# Shaping a helical minibinder against a DUF961 protein

The target is a DUF961 family protein from Carnobacterium, or possibly one domain of it. The binding site spans several strands and the loops beside them, including a stretch near the target's N-terminus.

Target sequence: MSLTKLVLKENELGKVMFNKYVRTISNYVGRKAIPVNEVYDVSTQNHGNIEVLVPSTAGKKAFPEGTLIKLENVAVEPRAGRINRDGSVTAYLDFAVFADDLKMEGK

The starting binder has 68 residues, arranged as a leading loop and three helices: QHFEYSMEVLNMVAKLGERIFELAKKIGKEEAMKIAKKEIDKIVKKHGLPKEVVEDLYEILAMVMKSQ

The two are predicted to dock like this:
Amino acid sequence: MSLTKLVLKENELGKVMFNKYVRTISNYVGRKAIPVNEVYDVSTQNHGNIEVLVPSTAGKKAFPEGTLIKLENVAVEPRAGRINRDGSVTAYLDFAVFADDLKMEGK
Amino acid sequence: QHFEYSMEVLNMVAKLGERIFELAKKIGKEEAMKIAKKEIDKIVKKHGLPKEVVEDLYEILAMVMKSQ
Repeated sequence: MSLTKLVLKENELGKVMFNKYVRTISNYVGRKAIPVNEVYDVSTQNHGNIEVLVPSTAGKKAFPEGTLIKLENVAVEPRAGRINRDGSVTAYLDFAVFADDLKMEGK
Repeated sequence: QHFEYSMEVLNMVAKLGERIFELAKKIGKEEAMKIAKKEIDKIVKKHGLPKEVVEDLYEILAMVMKSQ
């Protein structure tokens, strides 16, 4: 069983508002950067500000700040790493948030 | 069957992983991981999680140990 993404409960985030596009994550094929994910900063009712990764194939989104949106098929991917602070190494474990798409809510 | 998580459970697992990383410095990875799995079993029982998520949660903890 592959552990790639963990599905969240429906409405776990609550209402979500679009803040801004942050960056594009790309892979290189030869010398060409191939977009893989678009990263957006959003405000959530239940979990504050978070970044959401969306496949670049869903198209780059440009909504006004504060636009109510829906995230499609929200899931998280666990990420682990190390923090070196003043010679003391600690670990972190957090969750990257992915969605298949984001769309304007409430037209 | 597809299980949907709350962030409450996931955050408990994350905090456990960070604590077990510190424990591993004292008693080694193998012993720390045995303790971590027992703690995951308690979380699963306490929150009524289905058995099939246990291995996924074990794998999340293993990521923390491999990050060393």

None of these binders has been made or tested, so all structures and binding effects here are computed. Each trial mutates the best design so far, called the parent, and is compared with it.

## Helix 3 and the leading loop

What does Asp56→Phe do in the binder's helix 3? Predicted binding is much weaker. Asp56 rests against the target's Leu3, which might seem a natural partner for an aromatic ring. With Phe, however, the model cannot place the binder reliably, so there are no new contacts to explain the loss.

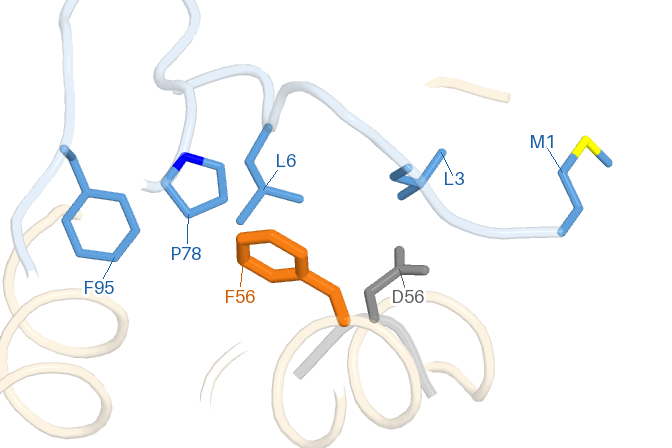
Asp56→Phe near the target's Leu3, Leu6 and Pro78, with the old side chain in gray, the new one in orange and target residues in blue. In every panel, a dashed line is a polar contact in that particular model; the text counts only contacts that most of the models share.

How does Met63→Glu fare, further along that helix? The modelled interaction gets weaker. Met63 lies across the target's Pro78, Arg79 and Ala80, whereas Glu touches Leu3 instead, and the binder's Glu18 loses its hydrogen bond to the backbone of target Leu93. Despite the nearby arginine, this patch seems to suit a flexible nonpolar chain better than an acid.

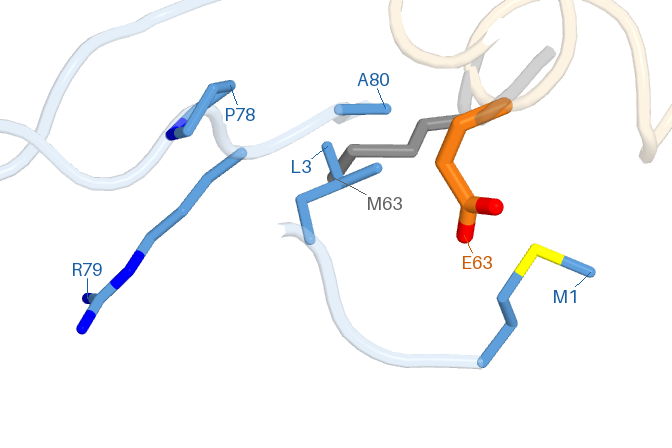
Met63→Glu with the target's Leu3, Pro78, Arg79 and Ala80.

What about Ser6→Met in the binder's leading loop? By the model, this variant is far less likely to bind. Ser6 sits against the target's Lys9, and with Met the complex has no dependable arrangement. Serine often caps the start of a helix, so losing that role just ahead of helix 1 is one possible cause.

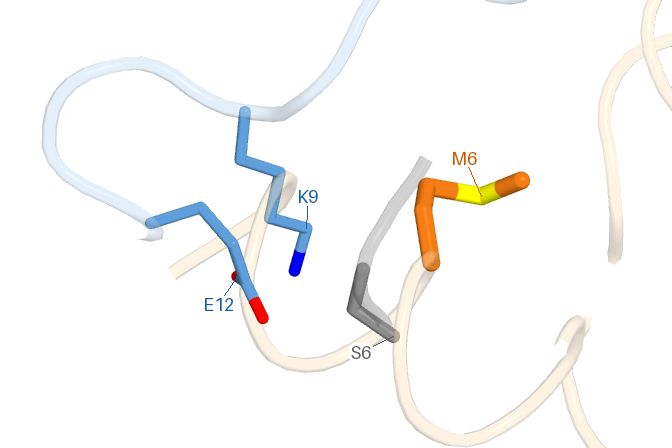
Ser6→Met, laid onto the parent's pose, beside the target's Lys9 and Glu12.

## Helix 1 and its neighbor, helix 3

Does Gly17→Ala in helix 1 make a difference? It is predicted to stabilize the complex, and the variant becomes the parent. Neither residue keeps steady contact with the target, but contacts appear elsewhere: the binder's Met7, Asp56 and Ser67 reach the target's Phe95, Leu6 and Arg82, respectively. Alanine favors a helix more than glycine does, so it may act by firming up the binder.

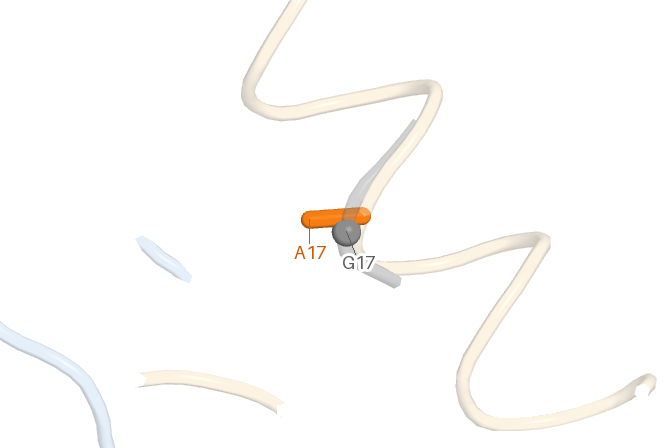
Gly17→Ala, with no target residue close enough to be drawn.

What happens when Met63→Glu is tried with Ala17 in place? Predicted binding is much weaker than the new parent's. Again the side chain trades the target's Pro78 and Arg79 for Leu3, and again the binder's Glu18 loses its bond to the target's Leu93 backbone. The repeat suggests that an acid here disturbs the seating of both helices.

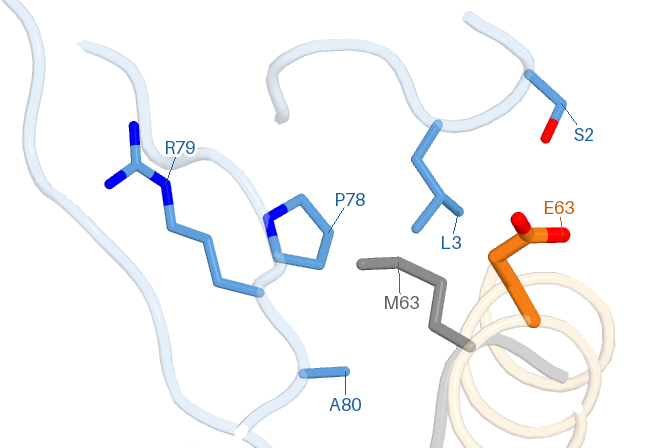
Met63→Glu in the Ala17 design, near the target's Leu3, Pro78, Arg79 and Ala80.

And Met7→Lys, at the start of helix 1? The modelled interaction weakens sharply. Met7 nestles among the target's Leu8, Glu12, His47 and Phe95, and its backbone forms a hydrogen bond to Glu12. Lysine could in principle pair with that glutamate, but no trustworthy binding mode emerges, perhaps because its charge would be buried beside Leu8 and Phe95.

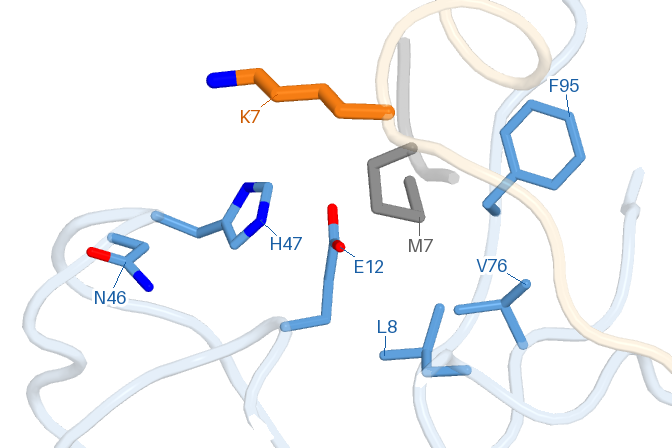
Met7→Lys among the target's Leu8, Glu12, His47 and Phe95.

## Around the target's Leu6, Pro78 and Phe95

What comes of Ile60→Leu in helix 3? Predicted binding is stronger, and Leu60 is carried forward. Isoleucine touches the target's Leu3, Pro78 and Leu93; leucine keeps these and adds Leu6. The two are the same size, but leucine branches further from the backbone, which probably helps it reach across this nonpolar patch and also suits a helix.

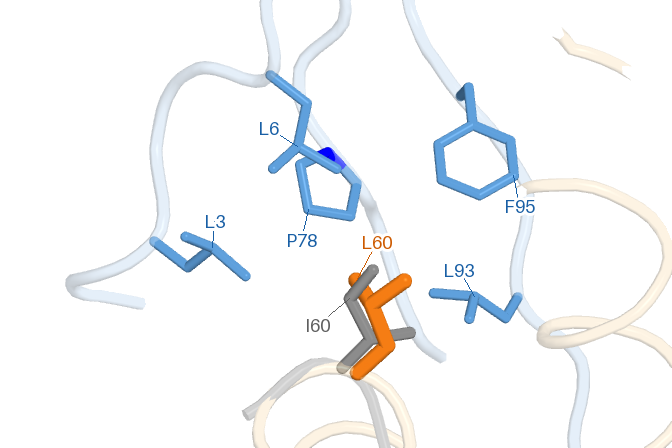
Ile60→Leu with the target's Leu3, Leu6, Pro78 and Leu93.

How do Glu59→Gly and Leu60→Ala perform together? They are predicted to destabilize the complex greatly. In the parent, Glu59 leans on the target's Leu3 and Leu60 covers the patch just described, while the variant finds no reliable position. Alanine likely leaves a gap and glycine may loosen helix 3, but their effects cannot be separated.

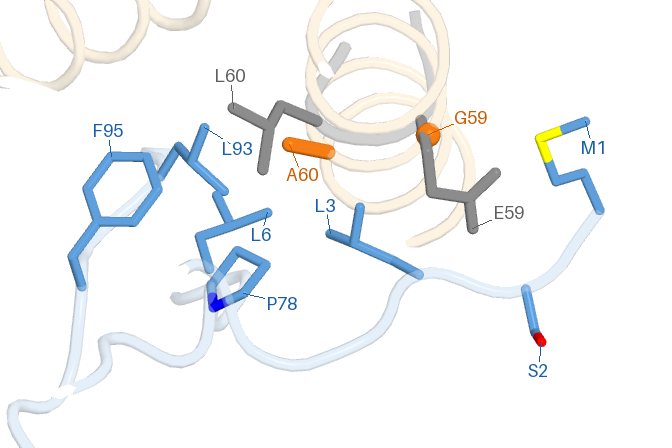
Glu59→Gly and Leu60→Ala near the target's Leu3, Leu6, Pro78 and Leu93.

What is the effect of Leu10→Tyr, over on helix 1? The design is far inferior by the score. Leu10 fits against the target's Leu6 and Phe95, and with tyrosine the binder's placement becomes uncertain. A rigid ring tipped with a hydroxyl may be the wrong shape, and too polar, for that spot.

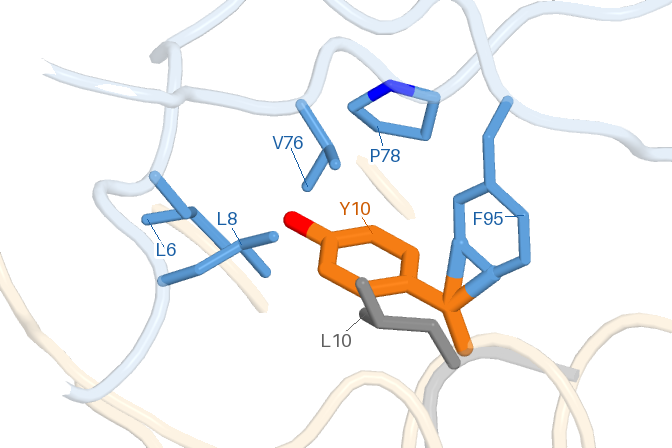
Leu10→Tyr beside the target's Leu6, Leu8 and Phe95.

Does Glu59→Trp alter the picture? Predicted binding is about the same, and the parent keeps Glu59. Both side chains touch the target's Leu3, although with tryptophan the binder's Leu60 no longer does. The large ring may simply take over a contact that its neighbor already supplied.

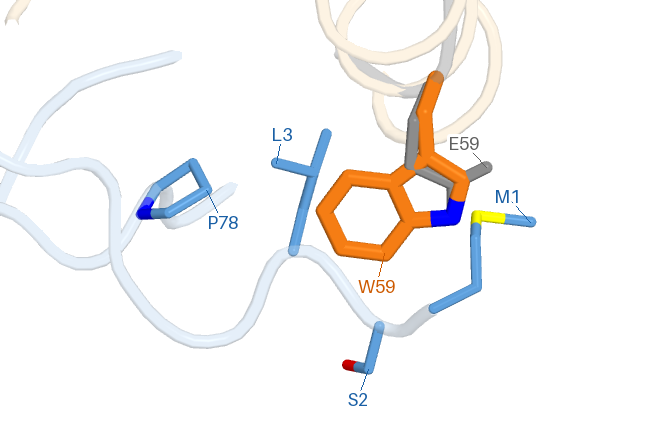
Glu59→Trp next to the target's Leu3 and Pro78.

## Along the target's strands

What follows from pairing Phe21→Tyr in helix 1 with Val64→Gln in helix 3? The binder is much less likely to bind, by the model. The parent's Phe21 spreads over the target's Arg82, Val89, Thr90 and Ala91, and its Val64 meets Leu93. The variant has no convincing docked structure. Both mutations put polar groups into close-packed positions, and either or both could be responsible.

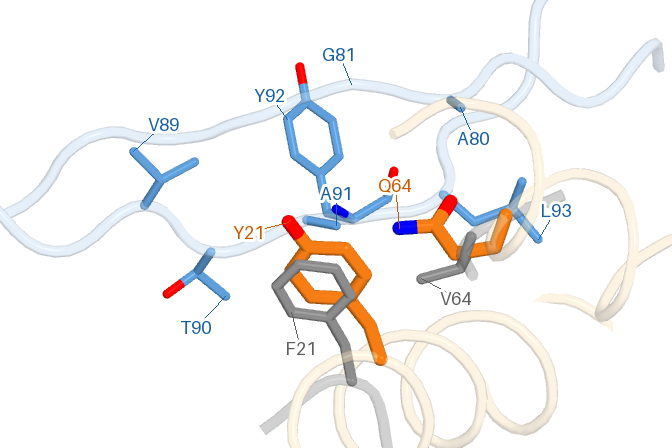
Phe21→Tyr and Val64→Gln near the target's Val89, Thr90, Ala91 and Leu93.

How about Leu10→Ile with Asp56→Glu? The modelled interaction gets much weaker. Ile10 still meets the target's Leu6 and Phe95, while position 56 shifts from Leu3 to Leu6. The binder's His2 and Met63 pick up target Val7 and Leu3, but its Met7 loses Phe95 and its Glu18 loses the Leu93 backbone bond. Even conservative swaps can apparently shift the whole interface, though neither is tested alone.

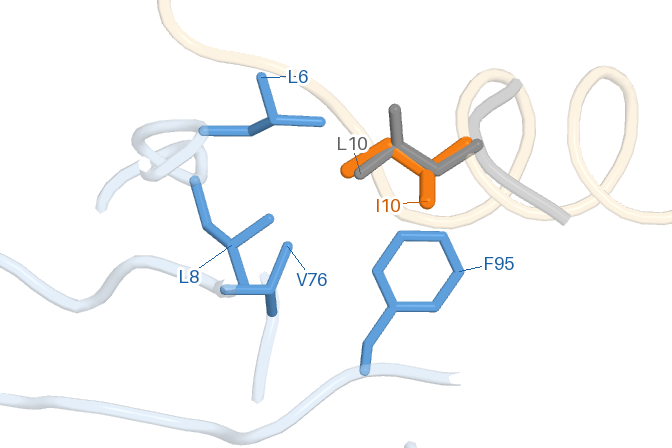
Leu10→Ile with the target's Leu6, Leu8, Val76 and Phe95.

Does Glu22→Ile in helix 1 matter? The design is roughly level by the score, so the mutation is left behind. Glu22 only grazes the target's Val89 and Thr90, and isoleucine makes no lasting contact. The position probably faces too far toward solvent for a nonpolar side chain to help.

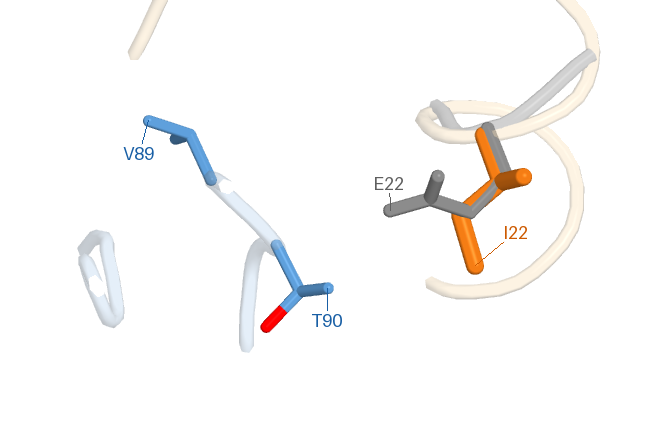
Glu22→Ile near the target's Val89 and Thr90.

What do Ala14→Met and Leu60→Val do in combination? Predicted binding is far weaker. In helix 1, Met14 keeps alanine's contacts with the target's Leu93 and Phe95 and adds Pro78 and Asp94. Val60 retains only Pro78, giving up Leu3, Leu6 and Leu93. The binder's Met63 gains target Leu3, and its Glu18 leaves Tyr92, now touching Leu93 without the backbone bond. Methionine may wedge helix 1 away while valine underfills its space, but the pair does not tell us which matters more.

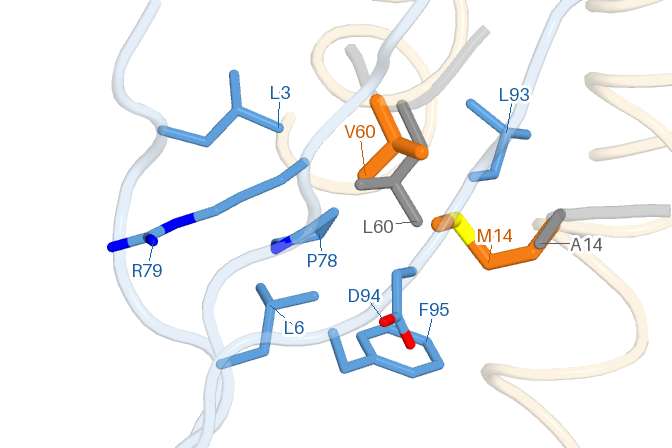
Ala14→Met and Leu60→Val around the target's Leu6, Pro78, Leu93 and Phe95.

## The binder's ends and helix 2

What results from Lys38→Arg in helix 2 with Ser67→Leu at the end of helix 3? The modelled interaction gets stronger, and both mutations enter the parent. Position 38 has no regular target contact before or after. Leu67 gives up serine's side-chain hydrogen bond to the target's Arg82, keeps the bond from its own backbone, and settles against Ala80, Gly81 and Arg82. Small target residues plausibly leave room for leucine to cover the strand, although the gain belongs to the pair.

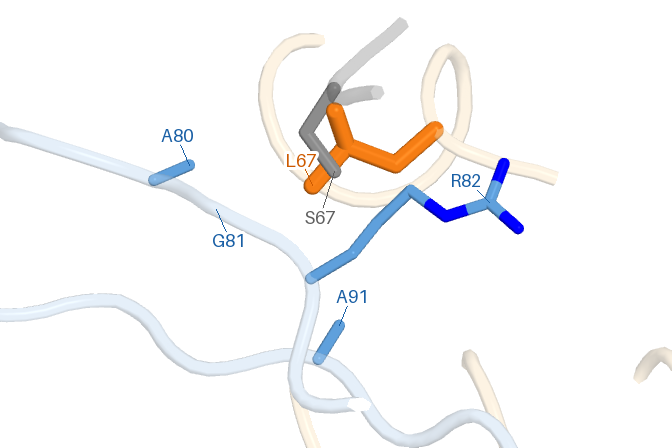
Ser67→Leu over the target's Ala80, Gly81 and Arg82.

How does the complex respond to Glu4→Lys in the leading loop and Asn11→Lys in helix 1? Predicted binding hardly changes, and neither is kept. Lys4 lies along the target's Val7, Leu8 and Lys9 just as glutamate does, suggesting that this contact depends little on charge. Asn11 only brushes target Phe95, whereas Lys11 forms a hydrogen bond to His47, with no net benefit for the pair.

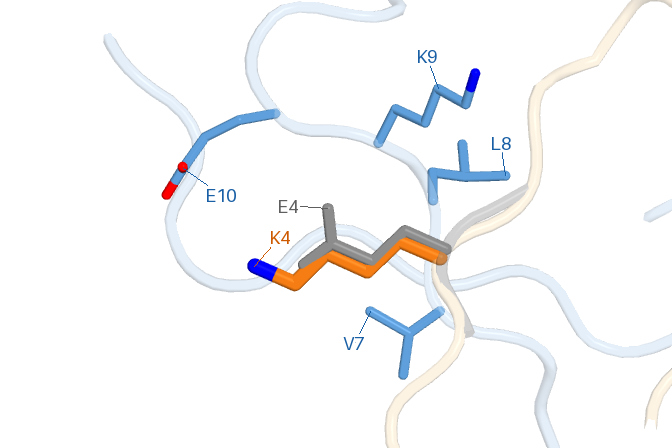
Glu4→Lys alongside the target's Val7, Leu8, Lys9 and Glu10.

What about Phe3→Ile, next door in the loop? The variant is about as likely to bind, by the model, and Phe3 stays. Each side chain makes only glancing contact with the target's Val7, so there seems little to gain or lose.

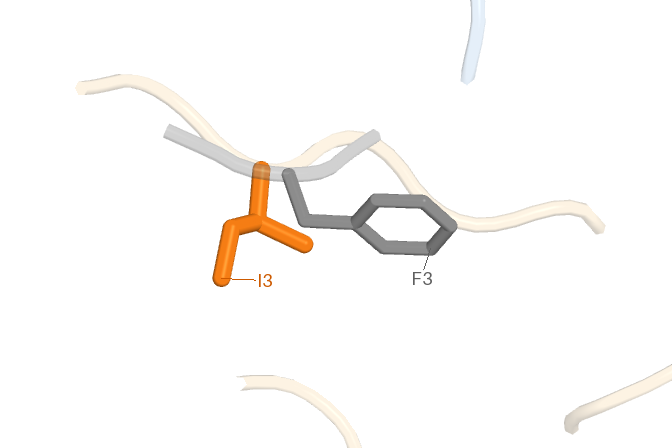
Phe3→Ile, with no target residue near enough to appear.

Does reversing a charge with Glu30→Lys have an effect? The modelled interaction is essentially unchanged, and the parent stands. This helix 2 position has no consistent target contact with either residue, which probably explains the indifference.

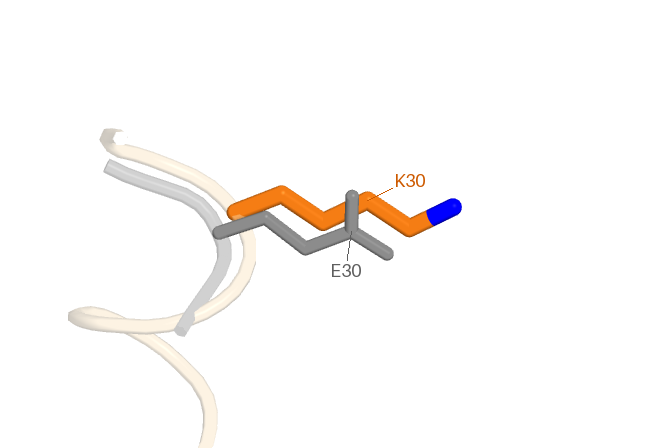
Glu30→Lys, drawn without target residues because none is close enough.

## Helix 3 and the loop before it

How does Pro50→Asp fare with Leu60→Phe? The pair is predicted to destabilize the complex markedly and is set aside. Loop position 50 has no steady target contact in either form. In this parent Leu60 touches the target's Leu6, Pro78 and Phe95, and phenylalanine adds Leu3. Helix 1 loses ground, however: the binder's Met7 and Ala14 part from target Phe95, and its Leu10 from Leu6. The ring may crowd that helix out, though removing proline could also alter the binder's fold.

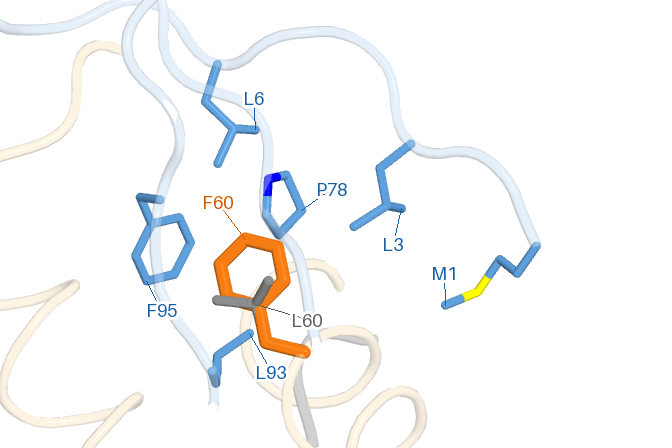
Leu60→Phe among the target's Leu3, Leu6, Pro78 and Phe95.

## What this target wants from a binder

The best design carries Gly17→Ala, Lys38→Arg, Ile60→Leu and Ser67→Leu. It is far superior to the starting binder by the score, and its interface is predicted with confidence.

Final sequence: QHFEYSMEVLNMVAKLAERIFELAKKIGKEEAMKIAKREIDKIVKKHGLPKEVVEDLYELLAMVMKLQ

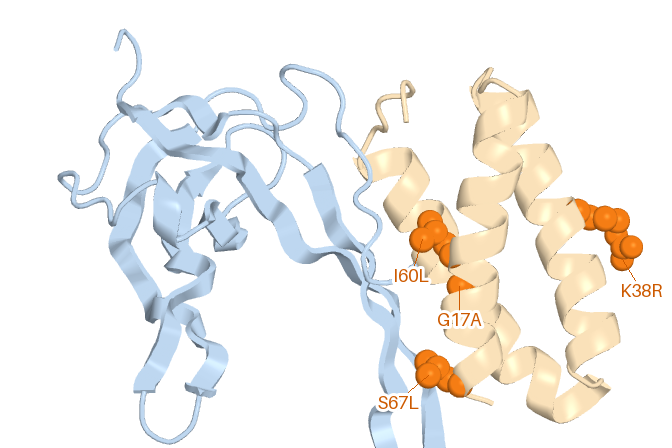
The whole final complex, with the target in pale blue, the binder in pale orange and the side chains that differ from the start as orange spheres.

The predictions favor a closely fitted nonpolar face built from helices 1 and 3. The binder's Met7, Leu10, Ala14 and Leu60 gather around the target's Phe95, with Leu10 and Leu60 also covering Leu6. Along the strands, Phe21 lies over target Val89 to Ala91, Val64 meets Leu93, and Met63 and Leu67 cover Pro78 to Arg82. Single mutations support methionine at 7 and 63, leucine at 10 and 60, and helix-friendly alanine at 17. The evidence for Ala14, Phe21, Val64 and Leu67 comes only from paired changes.

Hydrogen bonds to the target's backbone frame this face. The binder's Tyr5 pairs backbone to backbone with Val7 and Lys9, while its Glu18 bonds to Leu93 and its Lys25 to Val89. Loss of the Glu18 bond repeatedly accompanies weaker predicted binding.

The predictions argue against lysine at 7, glutamate at 63 and tyrosine at 10, and for keeping the small polar Ser6 and Asp56. Every pair that shrinks or enlarges Leu60 also fares badly. The changes tried at 3, 4, 11, 22, 30 and 59 can be tolerated but bring no clear gain, so the predictions favor refining the fit of the central side chains without displacing their neighbors.